Biochemist: The target is a RadC-like JAB domain-containing protein from Lactobacillaceae, possibly a single domain: MRLIPVKQAENILKQVCKPGKNIAIVLLTRKKDRSLKIERSEHLLTVTEQGYRNETKYISFDNHEGKVILRQAFKREFPRSHEVYINSHWHD

The starting nanobody is: QVQLQESGGGLVQAGGSLRLSCAASGGTSGLKMMGWFRQAPGKEREFVAASPKSGGGTYYADSVRGRFTISRDNAKNTVYLEMNSLKPEDTAVYYCAANGRNVFSDTNLDDIPFWGQGTQVTVSS

The two are predicted to dock like this:
Amino acid sequence: MRLIPVKQAENILKQVCKPGKNIAIVLLTRKKDRSLKIERSEHLLTVTEQGYRNETKYISFDNHEGKVILRQAFKREFPRSHEVYINSHWHD
Amino acid sequence: QVQLQESGGGLVQAGGSLRLSCAASGGTSGLKMMGWFRQAPGKEREFVAASPKSGGGTYYADSVRGRFTISRDNAKNTVYLEMNSLKPEDTAVYYCAANGRNVFSDTNLDDIPFWGQGTQVTVSS
């Protein structure tokens, strides 16, 4: 798990909204008290918030709605963050 | 407006199978995500499975993966849940759900606008 700038995390979130290999990404605050998990399977996203909200959303891609949902979730859980922890791994 | 009607529930022995159906009527042309939730006595309603209108994939809760299959007939505005290898833990009221958006939340159920009345599934040991 490594620490990255918030801007890099935002770019990763934009890229995960595109079709591609199965991947799981976990973003955490520095205190690790809030998190955003994203699981991608081709055109399907599962987005799990823990912290300010505690919910999982099951999203079938359109070109726009997945990005909006991810951006809102990220802003909600990381409102004051300058850096976030990231862990990523390939998903069968 | 939109109305969801479940059918196919009942009593079955452990290890058995049931097939649930949910037919949507009314202003159904805008429905995108359809699926199933369930509520056991004394527990919160929980996500079971979902099928988007398009996109080719399906979602399952971990507890039912490999045993349940969701399918969808868009021409009939109907979603099905094939339940195999049923366990007593699957005993619940099963609710059909639908959304005009391609999203379900597993905990913020107020974001899901359309629900059926529920159908009882009871799995005896």

How does it sit?

Structural biologist: Numbering each chain sequentially, its CDR3 loop pairs backbone to backbone with a target strand at Thr56, Tyr58 and Ser60. CDR2 rests against target Leu44, Tyr58 and Ser60, framework Phe47 also meets Tyr58, and binder Arg101 forms a salt bridge with target Glu65. Every structure and binding outcome here comes from computation, not experiment.

Biochemist: What does T58I do?

Structural biologist: Binder Thr58, in CDR2, only grazes target Leu44. The mutant comes out behind in the prediction and is dropped. Its pose is too uncertain for contacts to explain why.

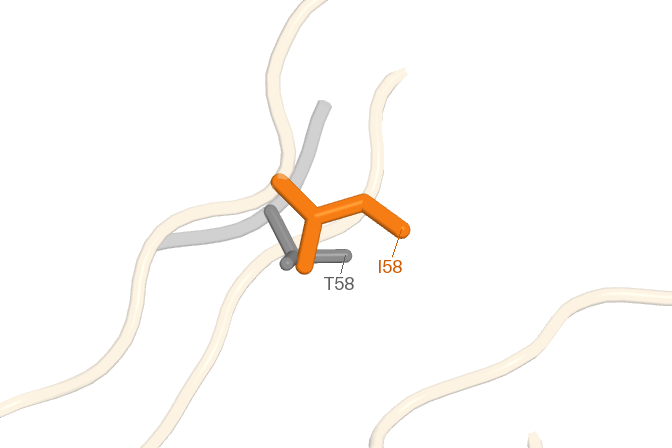
T58I, with the old side chain gray and the new orange; target residues, blue elsewhere, are too distant to draw. Dashes in these pictures mark polar contacts in a single prediction; the text follows the consensus of the predictions, so the two can differ.

Biochemist: And P52V, Y59I and N102G together?

Structural biologist: Binder Pro52 and Asn102 lie against target Ser60, while Tyr59 contacts target Leu44 and Tyr58 and hydrogen-bonds to the target's backbone. The combination is predicted to stabilize the complex greatly and becomes the baseline. Val52 adds contact with Leu44, and binder Ile59 keeps the packing without the hydrogen bonds. Gly102 retains a backbone pairing with Ser60 and bonds to target Asn63, while binder Gly55 bonds to target His43. The loops may fit more closely, though no single mutation can be credited.

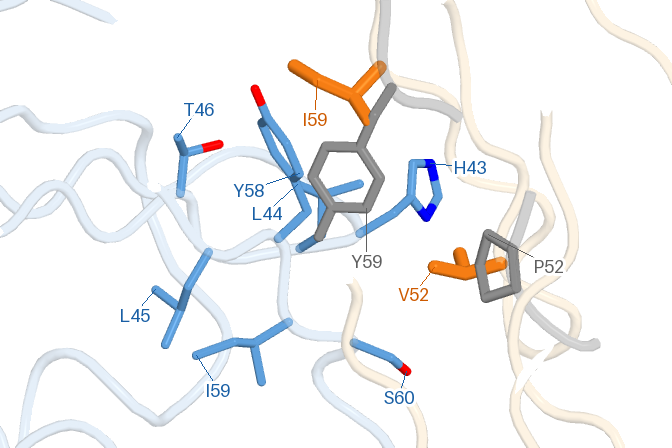
Y59I and P52V beside target Leu44, Tyr58 and Ser60.

Biochemist: What about T107K, in CDR3?

Structural biologist: Thr107 brushes target Asn54 and Glu55. Lysine comes out ahead in the prediction and joins the baseline. It lies against Glu55, where its positive charge probably suits the acidic side chain.

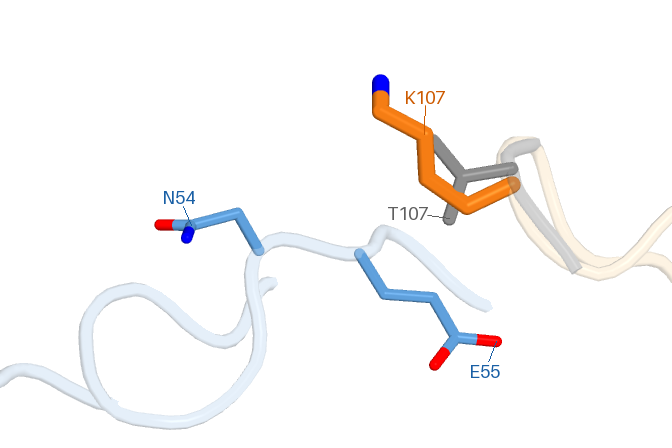
T107K near target Asn54 and Glu55.

Biochemist: How does nearby S105L fare?

Structural biologist: Ser105 hydrogen-bonds to target Glu55. Leucine is predicted to destabilize the complex severely. It trades that bond for contact with target Lys57, and binder Val52 loses target Leu44. A small polar residue seems better suited between these charged side chains.

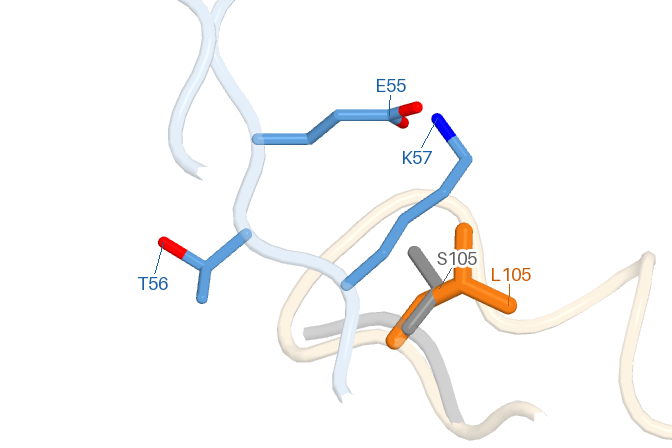
S105L with target Glu55, Thr56 and Lys57.

Biochemist: And G57S, in CDR2?

Structural biologist: Gly57 skims target His43 and Leu44. The prediction is essentially unchanged, so the baseline stays. Serine touches both just as lightly, apparently adding little.

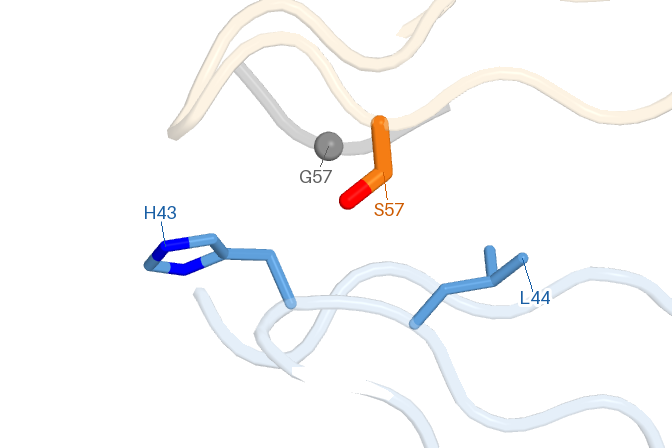
G57S beside target His43 and Leu44.

Biochemist: What happens with D111I?

Structural biologist: Asp111, in CDR3, has no persistent target contact. The mutation is predicted to stabilize the complex and is kept. Isoleucine has none either, so contacts don't explain the gain. Asp111 does lie near target Glu55 in the starting design, so reduced charge repulsion is one possibility.

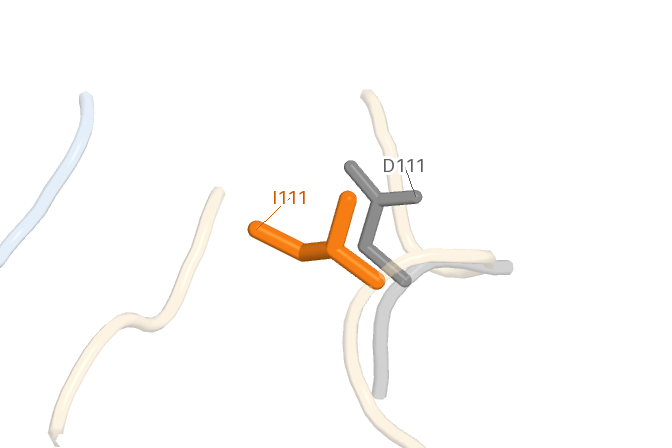
D111I, with no target residue close enough to draw.

Biochemist: Suppose V52T, F104L and N108W are combined?

Structural biologist: Val52 contacts target Leu44 and Ser60, Phe104 pairs with and leans on target Tyr58, and Asn108 grazes target Glu55. This mutant comes out far behind in the prediction. Thr52 loses Leu44, Leu104 keeps both Tyr58 interactions, and Trp108 finds no steady partner. Bonds to target His43 and Asn63 vanish as other contacts form. Poorer hydrophobic packing may contribute, but the mutations' effects can't be separated.

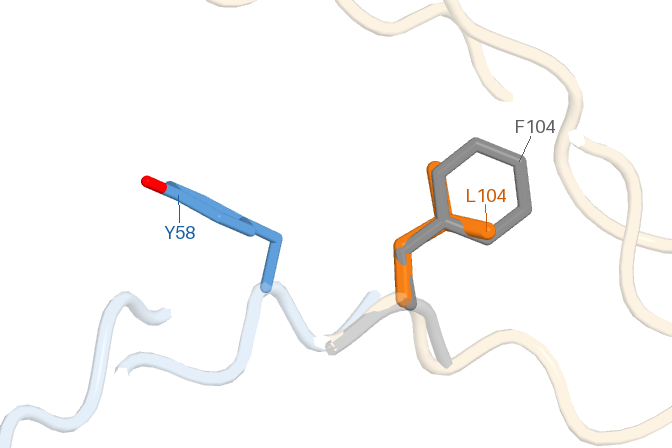
F104L against target Tyr58.

Biochemist: What does G55R change?

Structural biologist: Gly55, in CDR2, bonds through its backbone to target His43. Arginine comes out about level in the prediction and isn't kept. It preserves that bond and adds one to the backbone of target Glu42, perhaps too little to repay restraining a flexible side chain.

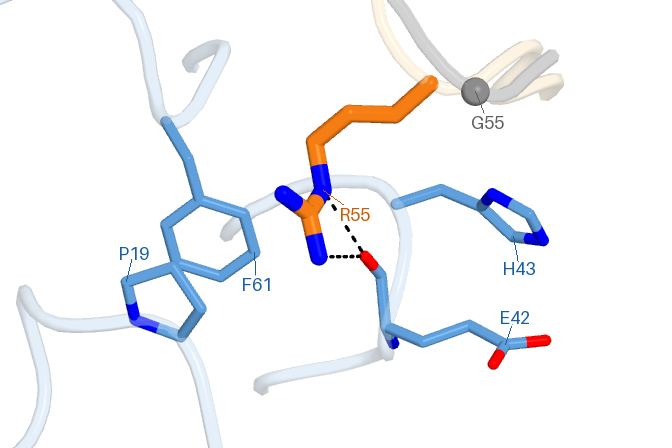
G55R near target Glu42 and His43.

Biochemist: How about K32Y, I59Y and G102S?

Structural biologist: Lys32, in CDR1, touches target Asp62 and bonds to its backbone. Binder Ile59 covers target Leu44 and Tyr58, and Gly102 bonds to target Ser60 and Asn63. Together the mutations are predicted to destabilize the complex greatly. Tyr32 scarcely reaches Asp62, although Tyr59 regains its bonds to the target backbone and Ser102 bonds to Ser60 and Asn63. Extra hydrogen bonds apparently cannot offset the altered fit.

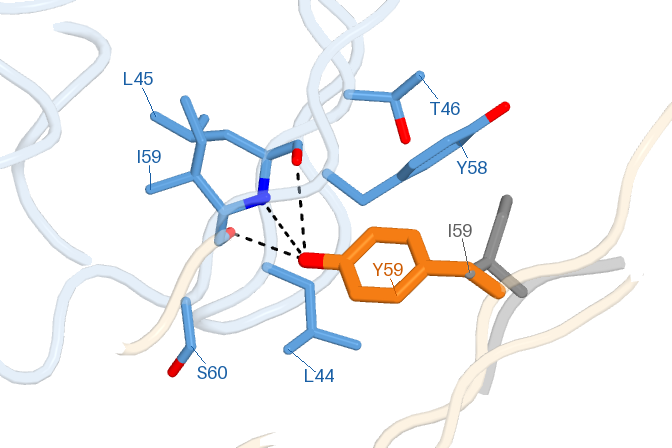
I59Y among target Leu44, Leu45, Tyr58 and Ile59.

Biochemist: And V52Q, G102T and S105R?

Structural biologist: Val52 rests on target Leu44 and Ser60, Gly102 bonds to target Ser60 and Asn63, and Ser105 to target Glu55. In the prediction, this mutant comes out far behind. Gln52 swaps packing for bonds to target Ser60 and Asp62, Thr102 exchanges Asn63 for target Glu65, and Arg105 sits against target Lys57. Lost packing and neighboring positive charges could both hurt.

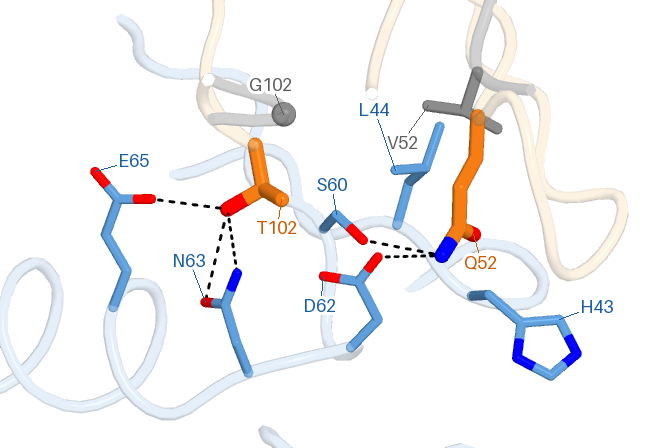
G102T and V52Q with target Leu44, Ser60, Asp62 and Glu65.

Biochemist: What if S105R comes with G57A and D106S?

Structural biologist: Ser105 bonds to target Glu55, Gly57 grazes target His43, and Asp106 pairs with target Thr56. The set is predicted to destabilize the complex sharply. Ala57 remains peripheral and Ser106 preserves the Thr56 contacts, but bonds to target His43 and Asn63 disappear. Arg105 forms a salt bridge with Glu55 yet approaches target Arg53 and Lys57, whose repulsion may outweigh it.

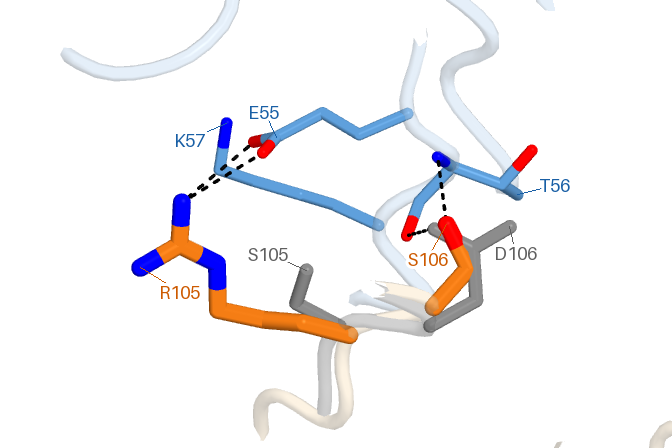
S105R and D106S along target Glu55, Thr56 and Lys57.

Biochemist: How does V103Y do?

Structural biologist: Val103, in CDR3, leans on target Lys57. Tyrosine comes out far behind in the prediction. It contacts target Ile59 and Ile69 instead, suggesting that the ring cannot fit where valine sits.

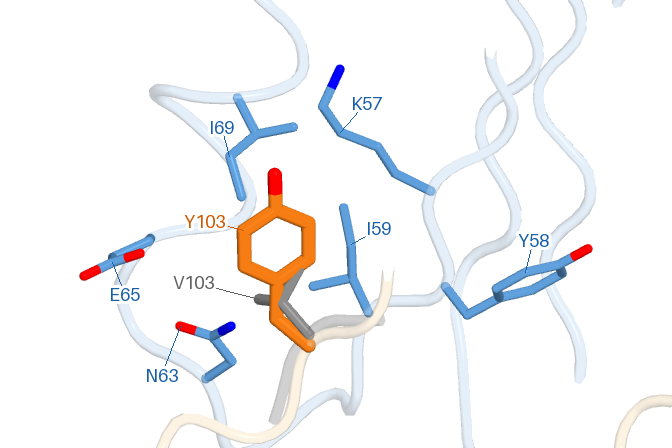
V103Y near target Lys57, Ile59 and Ile69.

Biochemist: And G102S alone?

Structural biologist: Gly102 makes backbone bonds to target Ser60 and Asn63. Serine is predicted to destabilize the complex greatly. It still pairs with Ser60 and now presses against it, but the Asn63 bond goes, as do those from binder Lys32 and Gly55. Even a small side chain probably disturbs how the loops sit.

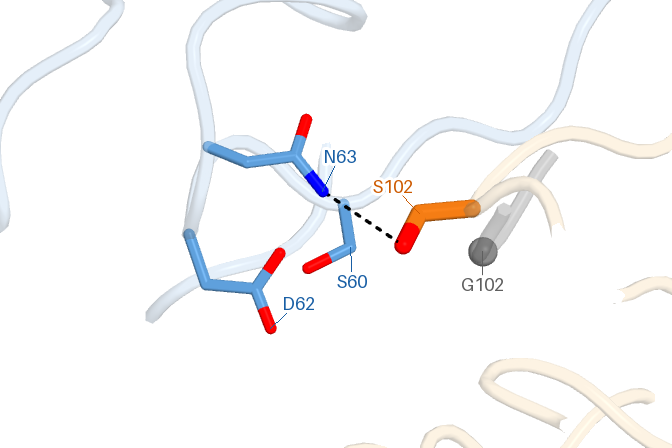
G102S beside target Ser60, Asp62 and Asn63.

Biochemist: What about M33F, V52L and I59Y?

Structural biologist: Met33, in CDR1, lightly touches target Leu44, Tyr58 and Ser60, the patch under binder Val52 and Ile59. The trio comes out far behind in the prediction. Phe33 settles onto that patch, but Leu52 shifts from Leu44 to target His43, and Tyr59 loses Tyr58. The larger side chains may be competing for room.

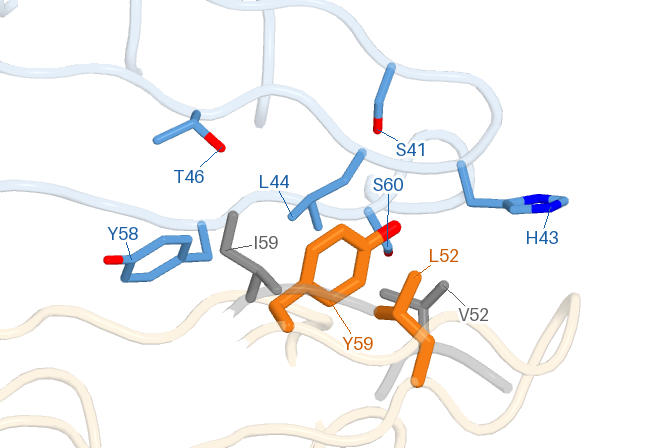
I59Y and V52L around target His43, Leu44, Tyr58 and Ser60.

Biochemist: What does F104Y do?

Structural biologist: Phe104 lies against target Tyr58 and pairs with its backbone. Adding the hydroxyl is predicted to destabilize the complex severely. Both interactions survive, though binder Val52 loses target Leu44. The contacts don't fully explain so large an effect; the hydroxyl may be poorly accommodated.

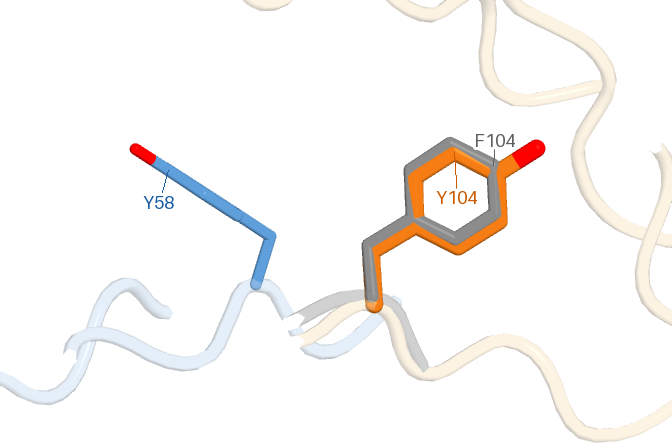
F104Y against target Tyr58.

Biochemist: And G57S on the present baseline?

Structural biologist: Gly57 just brushes target His43. Again the prediction is about level, and glycine stays. Serine makes the same faint contact, while binder Gly55 loses its His43 bond, suggesting that bond matters little.

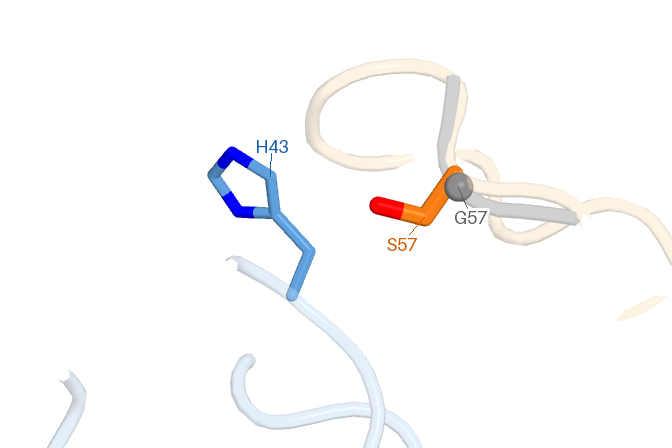
G57S beside target His43.

Biochemist: Which design is best overall?

Structural biologist: The one carrying P52V, Y59I, N102G, T107K and D111I, which comes out far ahead of the start in the prediction, with a confidently modelled interface: QVQLQESGGGLVQAGGSLRLSCAASGGTSGLKMMGWFRQAPGKEREFVAASVKSGGGTIYADSVRGRFTISRDNAKNTVYLEMNSLKPEDTAVYYCAANGRGVFSDKNLDIIPFWGQGTQVTVSS

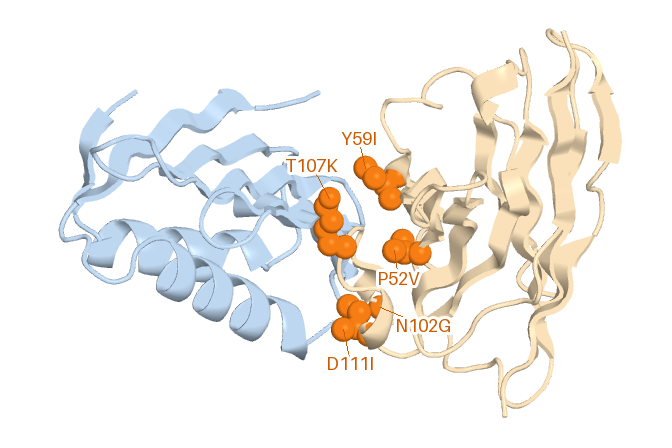
The final complex, with the target pale blue, the binder pale orange and the mutated side chains as orange spheres.

Biochemist: So what does this target want from a binder?

Structural biologist: The predictions favor a CDR3 whose backbone pairs with target Ser60, Tyr58 and Thr56 through binder positions 102, 104 and 106. They prefer glycine at 102, compact valine at 103, phenylalanine at 104 and a small hydrogen-bonding serine at 105. Lysine at 107 suits target Glu55, and isoleucine is preferred to aspartate at 111.

They also favor modest hydrophobic residues at binder 52 and 59, covering target Leu44 and Tyr58 alongside binder Phe47. Binder Lys32 and Arg101 meet target Asp62 and Glu65, although neither is varied alone. The predictions argue against a side chain at 102, tyrosine at 103 or 104, bulk or positive charge at 105, and enlarging several residues over the hydrophobic patch at once.